Researcher: The target is an ArsR/SmtB family transcription factor from Streptomyces, and the binder is a nanobody. The site is awkward: greasy side chains lie among acidic and basic ones, so a binder has to bury apolar surface and still answer the charges. Here are the sequences.

Target: MFKTLGDPVRLQLLMQLAERSGAEAAVHELADVGVSLATVSHHLKRLRCIGLIESRRDGRLIYYRLGVGVRAALMQILHQRSQVNVQ
Starting nanobody: QVQLQESGGGLVQAGGSLRLSCAASGSISSIYRTGWYRQAPGKLRELVAAINRNDRTYYADSVKGRFTISRDNAKNTVYLQMNSLKAEDTAVYYCNAFIRVGGTASLYWGQGTQVTVSS

Folding the sequences together gives this model.
């Protein structure tokens, strides 16, 4: 988890999924974070591979959601990091 | 360096209103997304509202219809208008923002502002 949180785009994508209280999101529903959709999809696949998010396919769309317990852990880590990394 | 500063918290009667401000300062290239979170004693921090650069908004179910998030780009400031306040809205409110400084984007948090709703 800590290694993934060093990438700000990947971190922001996790934050957006955490905001949904267990609801799912397709790639096009996530905010523009200054990178291509292909790059966003790559980050989401990496997050799924390491177990932080889950996916399901519904037709042509893939929906993502946070894994169980990840929201609480993420909020604690982000609070700690923002206090350490404020410059 | 980037700093986020919340303001506008305080003590208010149930049914009352407050307007929180989150002002971003520093060498900012872009602000992609700003959010308001809150944390009550003994509870996990939760998202309240967020606004994207394209003005798309998100609200927690517990605040829909009562709270409104808005942005003033000229001042790099995001507001949370909180109406019809309830005791369960009592919390420390934090803003965060995903901000590009030069070639690098990162997530920044403010220090928090207390909101207390009395009956």
């Amino acid at each position: 988890m800590f290694k993934t949180l060093g990438d700000p785009v990947r971190l922001q994508l996790l934050m957006q999924l955490a905001e949904r209280s267990g609801a799912e999101a397709a790639v096009h529903e996530l905010a523009d974070v200054g990178v291509s959709l292909a790059t966003v999809s790559h980050h989401l696949k990496r997050l799924r591979c390491i177990g932080l998010i889950e996916s399901r396919r519904d037709g042509r769309l893939i929906y993502y959601r946070l894994g169980v317990g990840v929201r609480a852990a993420l909020m604690q880590i982000l609070h700690q990091r923002s206090q350490v990394n404020v410059q | 360096q980037v700093q986020l500063q919340e303001s506008g918290g305080g003590l208010v009667q149930a049914g009352g209103s407050l307007r929180l401000s989150c002002a971003a300062s520093g060498s900012i290239s872009s602000i992609y997304r700003t959010g308001w979170y809150r944390q009550a004693p003994g509870k996990l921090r939760e998202l309240v509202a967020a606004i994207n650069r394209n003005d798309r908004t998100y609200y927690a179910d517990s605040v829909k219809g009562r709270f409104t998030i808005s942005r003033d780009n000229a001042k790099n400031t995001v507001y949370l208008q909180m109406n019809s306040l309830k005791a369960e809205d009592t919390a420390v409110y934090y803003c965060n923002a995903f901000i590009r400084v030069g070639g690098t984007a990162s997530l920044y948090w403010g220090q928090g502002t207390q909101v207390t709703v009395s009956s």

Modeller: Every structure and every verdict on binding here comes out of a prediction model, not a laboratory measurement. Residues are numbered sequentially along each chain. In the modelled starting complex, the binder's Arg33 forms a salt bridge with the target's Glu19, and its Arg53 does the same with Asp32. Phe98 covers an apolar patch including Pro8 and Val9, while Tyr32 lies over Val33 and Gly34. That design is the first template.

Researcher: Start in CDR1. How would you describe the impact of asparagine in place of Arg33 on binding?

Modeller: Negative, most likely; this candidate is predicted to bind worse than the template, which stays. Arg33 lies along Gln16 and pairs with Glu19. With Asn33 the model finds no placement it trusts, so no new contacts can be read. The likely reason is charge: asparagine is neutral and cannot replace the salt bridge.

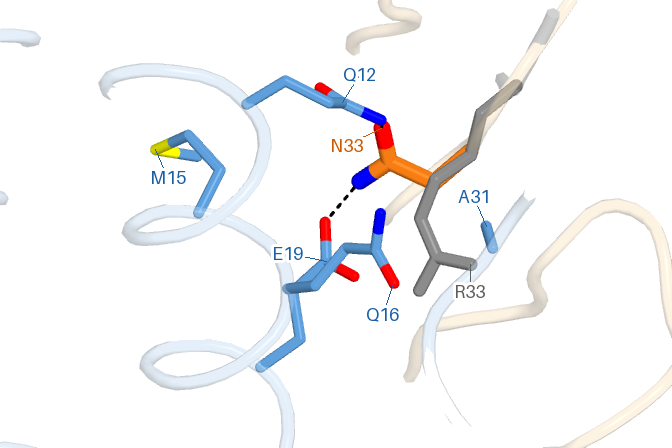
Close-up of asparagine in place of Arg33, with the old side chain in gray, the new one in orange and target residues Gln12, Met15, Gln16, Glu19 and Ala31 in blue. The close-ups each come from a single predicted structure, whose polar contacts are dashed; a bond that most other predictions lack is treated as absent in the text.

Researcher: Does serine in place of Arg33 tend to improve or spoil binding to the target?

Modeller: It tends to spoil it, by the model's estimate, and the template is unchanged. Again the complex has no reliable pose. Serine is small as well as neutral, so it presumably gives up both the reach along Gln16 and the charge that answers Glu19.

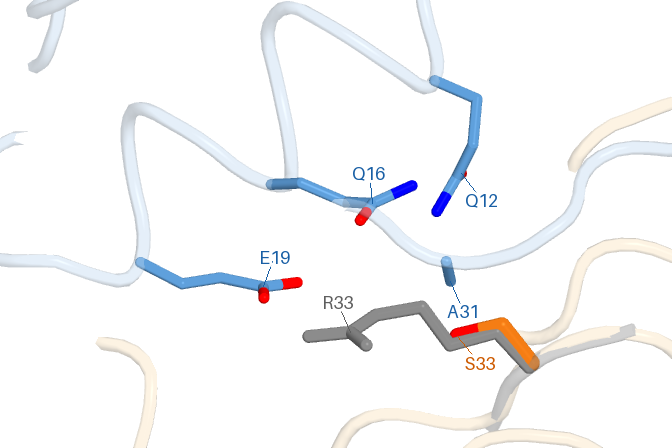
Close-up of serine in place of Arg33, laid onto the template's pose, with target residues Gln12, Gln16, Glu19 and Ala31.

Researcher: Now CDR3. What is the impact of methionine in place of Phe98 on the binding strength?

Modeller: Predicted binding strength is about unaffected, so the template keeps Phe98. Phe98 touches the target's Pro8, Val9, Gln12 and Val33, and Met98 touches the same four. Both side chains are large and apolar, which probably explains why one stands in for the other.

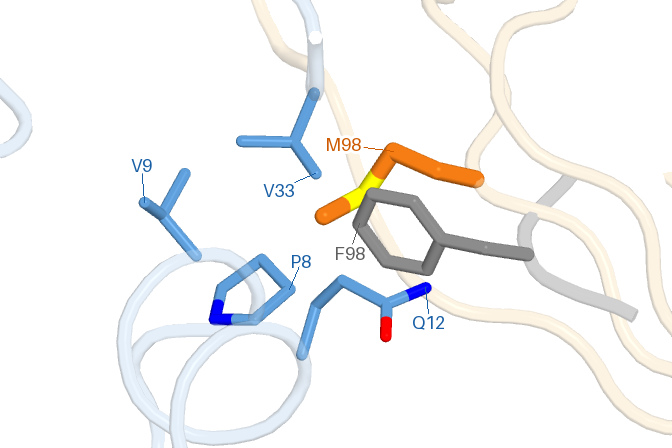
Close-up of methionine in place of Phe98, with target residues Pro8, Val9, Gln12 and Val33.

Researcher: Back to CDR1. What's the effect of glutamine in place of Arg33?

Modeller: Negative, as predicted, and the template stands. Glutamine is longer than asparagine or serine and still polar, yet the model cannot settle its pose either. All three replacements lack the positive charge, so the pairing with Glu19 looks like the feature that matters.

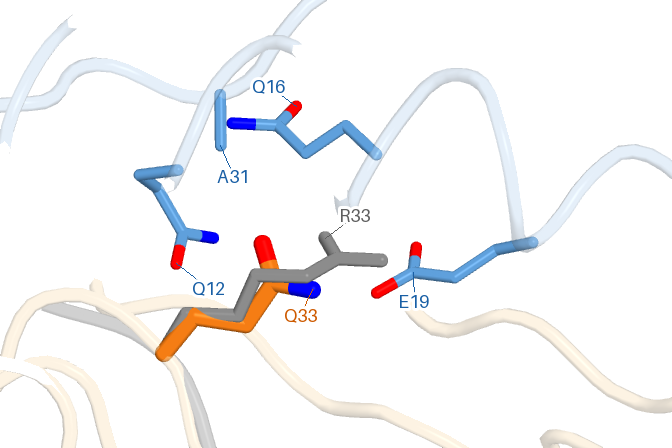
Close-up of glutamine in place of Arg33, laid onto the template's pose, with target residues Gln12, Gln16, Glu19 and Ala31.

Researcher: Give me a call on glutamate in place of Arg100, in CDR3: keep, cut, or indifferent?

Modeller: Cut; binding is predicted to worsen, and Arg100 remains in the template. Arg100 only grazes the target's Gly34, and the glutamate version has no dependable pose, so the contacts explain little. One possibility is the reversed charge, since the target's acidic Asp32 is just two positions from Gly34.

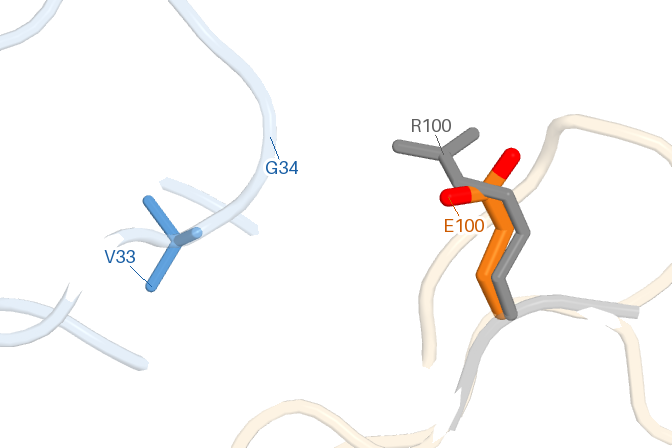
Close-up of glutamate in place of Arg100, laid onto the template's pose, with target residues Val33 and Gly34.

Researcher: Which direction does the affinity move with tyrosine in place of Asn96, also in CDR3?

Modeller: Upward, according to the prediction, so this candidate becomes the new template. Asn96 makes only glancing contact with the target's Met15. Tyr96 lies firmly against Met15 and adds a hydrogen bond to Glu19. Tyrosine plausibly suits the spot because its ring can cover the apolar methionine while its hydroxyl serves the acidic neighbour.

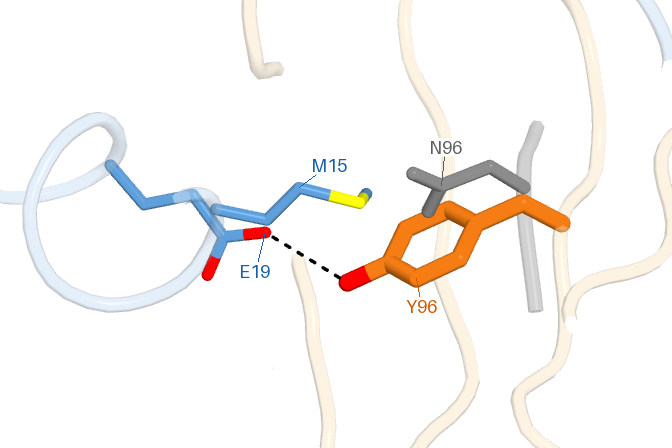
Close-up of tyrosine in place of Asn96, with target residues Met15 and Glu19.

Researcher: With Tyr96 now in the template, take a double mutation: aspartate in place of Ser29, in CDR1, and asparagine in place of Tyr96. How would you describe its impact?

Modeller: Negative, most likely; the model expects weaker binding, and the template keeps Ser29 and Tyr96. Neither Ser29 nor Asp29 has a steady contact with the target. Asn96 loses the hydrogen bond to Glu19 and most of the contact with Met15, and the binder's Leu44 comes away from Met75. The lost tyrosine contacts fit the drop, but Asp29 was not tested alone, so its share is unknown.

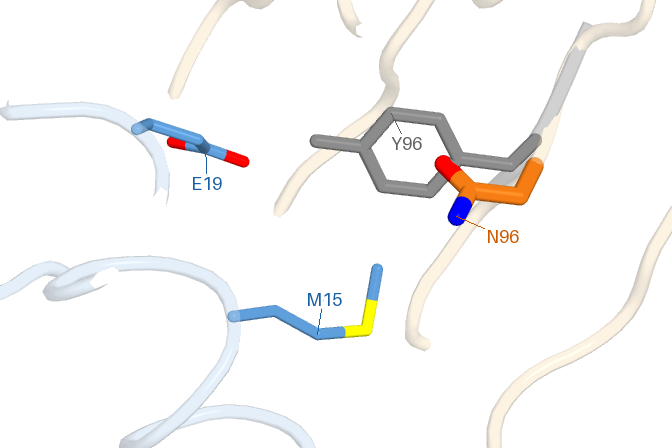
Close-up of asparagine in place of Tyr96, with target residues Met15 and Glu19.

Researcher: Another CDR3 pair: leucine in place of Phe98 together with tyrosine in place of Leu107. Does it tend to improve or spoil binding?

Modeller: It tends to spoil it, and by a large margin in the prediction; the template is kept. Phe98 covers Pro8, Gln12 and Val33 here, and Leu107 sits against Leu11 and Met15. The double mutant has no trustworthy pose. Both changes alter the shape of the apolar contact, which may be the trouble, but nothing here separates one from the other.

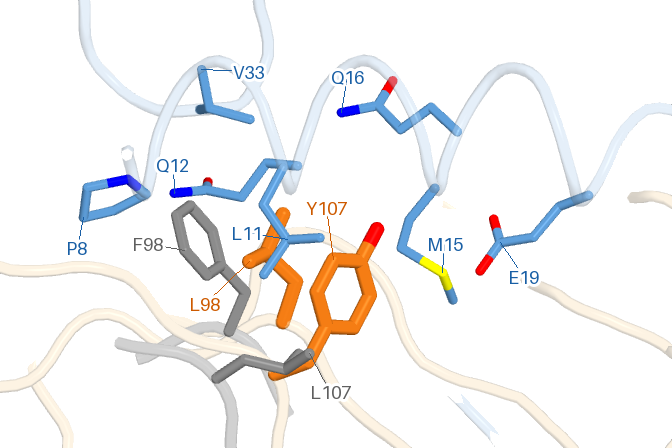
Close-up of leucine in place of Phe98 and tyrosine in place of Leu107, with target residues Pro8, Leu11, Gln12, Met15, Gln16, Glu19 and Val33.

Researcher: On to CDR2. What is the impact of tyrosine in place of Asn52 on the binding strength?

Modeller: Predicted binding strength decreases, so Asn52 stays in the template. That is not obvious from the new residue: Asn52 rests on the target's Ala31, whereas Tyr52 reaches Gln16 and hydrogen-bonds to Glu19. The binder's Tyr37 also gains Leu78. However, Arg33 loses its contact with Gln16 and Leu44 loses Met75. The bulky ring may be crowding Arg33 out of its place.

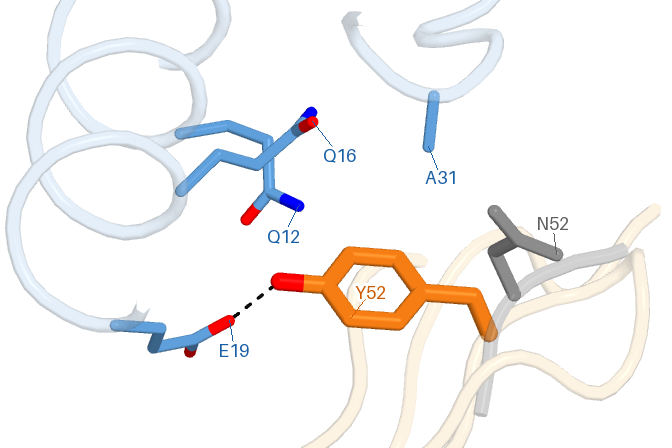
Close-up of tyrosine in place of Asn52, with target residues Gln12, Gln16, Glu19 and Ala31.

Researcher: What's the effect of arginine in place of Thr104, in CDR3?

Modeller: Neutral, or close to it, in the prediction, and the template keeps threonine. Thr104 has no lasting contact with the target, and Arg104 merely skims Pro8. So little contact on either side fits a flat result.

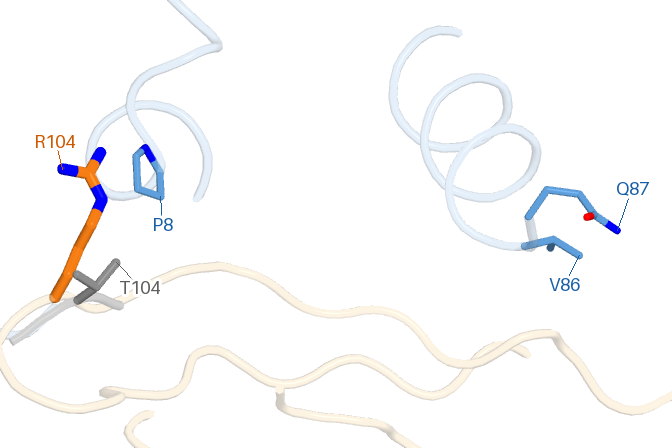
Close-up of arginine in place of Thr104, with target residues Pro8, Val86 and Gln87.

Researcher: Next door, consider leucine in place of Ala105 with glycine in place of Ser106. Keep, cut, or indifferent?

Modeller: Keep; binding is predicted to improve, and both mutations enter the template. Ala105 just meets the target's Pro8, while Leu105 covers it properly. Gly106 makes slight contact with Pro8, where Ser106 had nothing steady. Phe98 gains Leu11 and Met15 but gives up Val33; Leu107 loses Met15, and Gln39 loses His79. Greater apolar contact is a likely reason, though the pair was tried only together, so neither mutation can claim the gain.

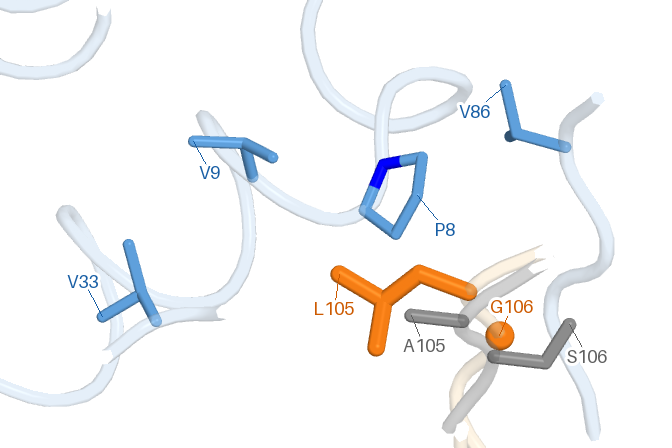
Close-up of leucine in place of Ala105 and glycine in place of Ser106, with target residues Pro8, Val9, Val33 and Val86.

Researcher: The template now has Tyr96, Leu105 and Gly106. Which direction does the affinity move with arginine in place of Leu107?

Modeller: Downward, in the model's view, so Leu107 stays. Both side chains touch the target's Leu11, but with Arg107 the whole pose shifts. Tyr58 gains contact with Glu19, while Tyr37 loses both its hydrogen bond and its packing there, and Leu44 leaves His79. A long, charged side chain is probably a poor partner for an apolar leucine.

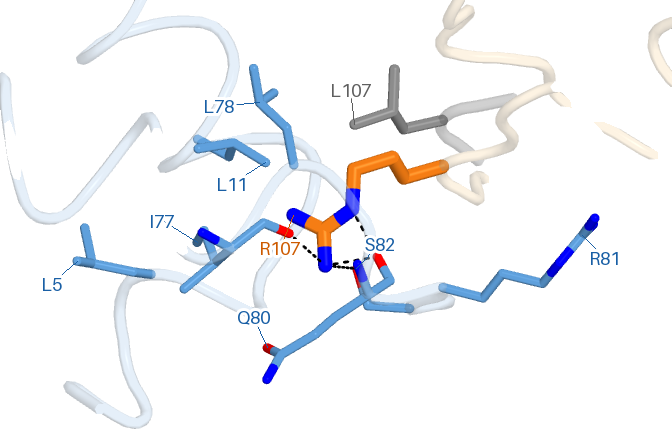
Close-up of arginine in place of Leu107, with target residues Leu5, Leu11, Ile77, Leu78, Gln80, Arg81 and Ser82.

Researcher: Then stay apolar. How would you describe the impact of phenylalanine in place of Leu107?

Modeller: Negative, most likely; predicted binding falls, and the template still has leucine. The contacts do not explain this. Phe107 keeps Leu11 and adds Met15 and Leu78, Asn52 regains Ala31, and Trp109 gains Leu78, with nothing listed as lost. Perhaps the larger ring carries a cost in fit that a contact list doesn't show.

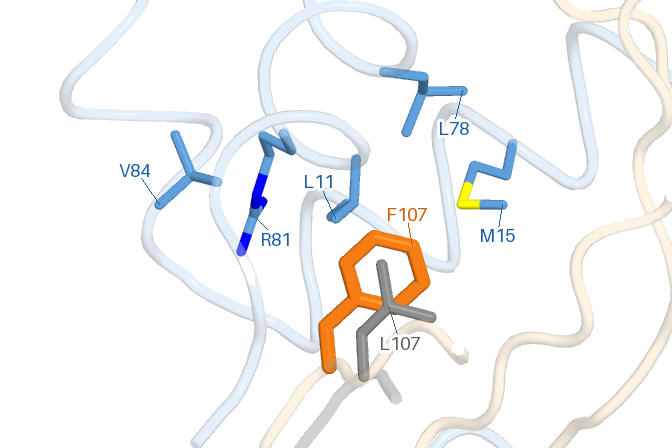
Close-up of phenylalanine in place of Leu107, with target residues Leu11, Met15, Leu78, Arg81 and Val84.

Researcher: In CDR1, does tryptophan in place of Tyr32 tend to improve or spoil binding?

Modeller: It tends to spoil it, as far as the model can tell, so Tyr32 is retained. Both rings cover the target's Asp32, Val33 and Gly34. The differences lie elsewhere: Gln39 gains His79, Arg53 gains a backbone hydrogen bond to Asp32, and Trp109 gains Leu78, but Tyr37 lets go of Glu19 and Leu44 of His79. Tryptophan's extra size may be what disturbs the arrangement.

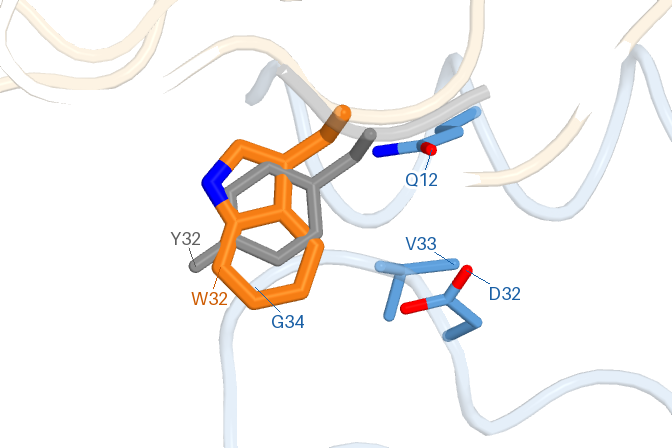
Close-up of tryptophan in place of Tyr32, with target residues Gln12, Asp32, Val33 and Gly34.

Researcher: And methionine in place of Gly106: what is its impact on the binding strength?

Modeller: Binding strength is predicted to decrease, and the template keeps glycine. Gly106 and Met106 each make only faint contact with Pro8, so the longer side chain earns nothing locally. Trp109 gains Leu78, yet Tyr37 again loses Glu19 and Leu44 loses His79. The added bulk probably forces that adjustment.

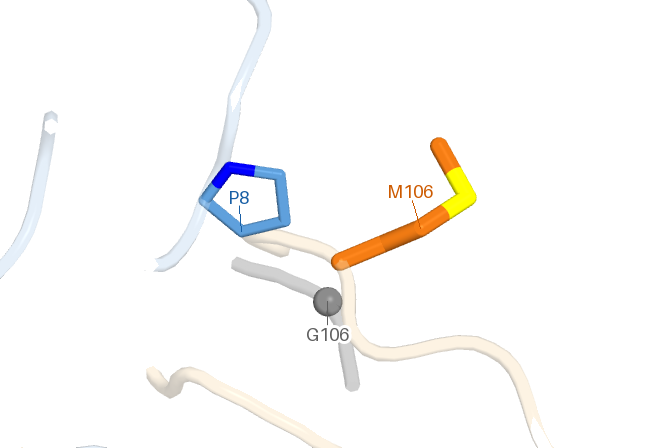
Close-up of methionine in place of Gly106, with target residue Pro8.

Researcher: Back in CDR2, what's the effect of aspartate in place of Tyr58?

Modeller: Positive, and strongly so in the prediction; Asp58 joins the template. Tyr58 only grazes the target's Arg20, and Asp58 lightly touches both Arg20 and Glu19. Around it, Asn52 gains a hydrogen bond to Gln16, Arg56 gains one to the backbone of Glu29, and Leu105 reaches Val9, while Trp109 loses Ser82. A negative charge beside Arg20 is a sensible part of the reason, but such light contact doesn't account for so large a gain.

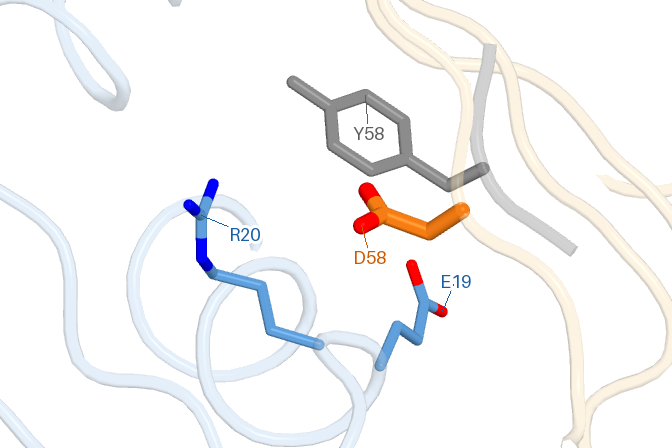
Close-up of aspartate in place of Tyr58, with target residues Glu19 and Arg20.

Researcher: On this newer template, try arginine in place of Thr104 again. Keep, cut, or indifferent?

Modeller: Indifferent; predicted binding is about flat, and threonine stays. This time Arg104 does find a partner, a hydrogen bond to the target's Gln87, where Thr104 has nothing steady. One polar contact at this position seems to add little.

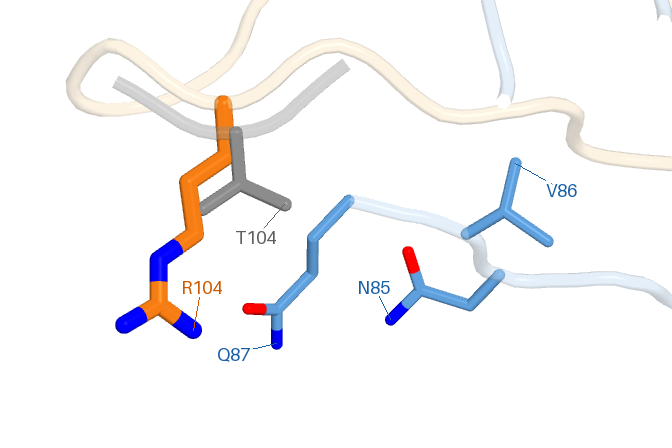
Close-up of arginine in place of Thr104, with target residues Asn85, Val86 and Gln87.

Researcher: Which direction does the affinity move with asparagine in place of Ala50, in CDR2, plus threonine in place of Phe98?

Modeller: Downward, and far so in the prediction; the template is unchanged. Asn50 gains a hydrogen bond to Glu19, and Thr98 makes one to Gln12. Against that, Phe98's cover over Leu11, Gln12 and Met15 is gone, as are Arg33's backbone hydrogen bond to Gln12, Asn52's to Gln16 and Arg56's to the backbone of Glu29. Losing a large apolar side chain over an apolar patch is the likelier cause, but the two mutations were not separated.

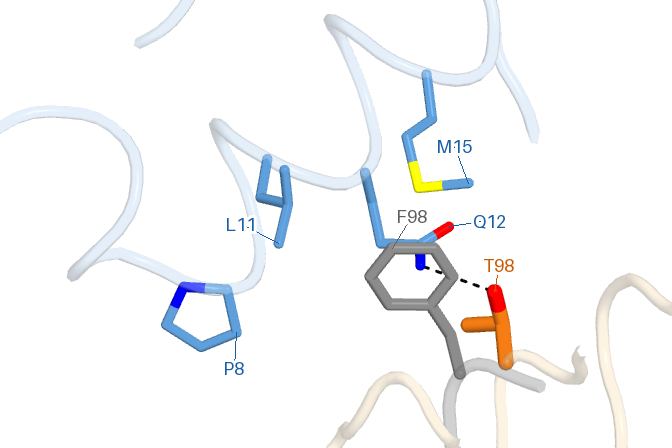
Close-up of threonine in place of Phe98, with target residues Pro8, Leu11, Gln12 and Met15.

Researcher: So which design comes out best overall?

Modeller: The template as it now stands: the starting nanobody with Asp58, Tyr96, Leu105 and Gly106. It is predicted to bind far better than the start, and its modelled interface is a confident one.

Best design: QVQLQESGGGLVQAGGSLRLSCAASGSISSIYRTGWYRQAPGKLRELVAAINRNDRTDYADSVKGRFTISRDNAKNTVYLQMNSLKAEDTAVYYCYAFIRVGGTLGLYWGQGTQVTVSS

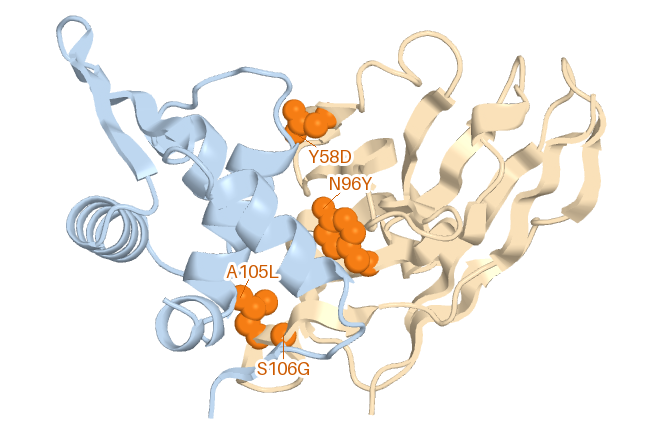
The whole final complex, target in pale blue and binder in pale orange, with the side chains that differ from the start shown as orange spheres.

Researcher: What, then, does this target want from a binder?

Modeller: The predictions favor a positive charge at position 33, facing Glu19; every neutral replacement tried there fares worse. They favor tyrosine over asparagine at 96, where it meets both Met15 and Glu19. Position 98 calls for a large apolar side chain over Leu11, Gln12 and Met15. Phenylalanine and methionine came out level there in the starting design, while leucine and threonine failed only in company with other mutations.

At 107, leucine against Leu11 is preferred to arginine or phenylalanine. Leucine at 105, over Pro8 and Val9, looks useful alongside glycine at 106, though their shares are unresolved; methionine at 106 is worse. Aspartate at 58, near Arg20, brings the largest predicted gain of any single mutation, for reasons the contacts only partly show.

What to avoid is extra bulk where the fit is already close: tryptophan at 32 and tyrosine at 52 both lower predicted binding, even while keeping or adding contacts. Glutamate at 100 is also disfavored, and 104 seems free to vary between threonine and arginine. The wider lesson is that a new contact is no guarantee of a gain; it has to arrive without disturbing the contacts already in place.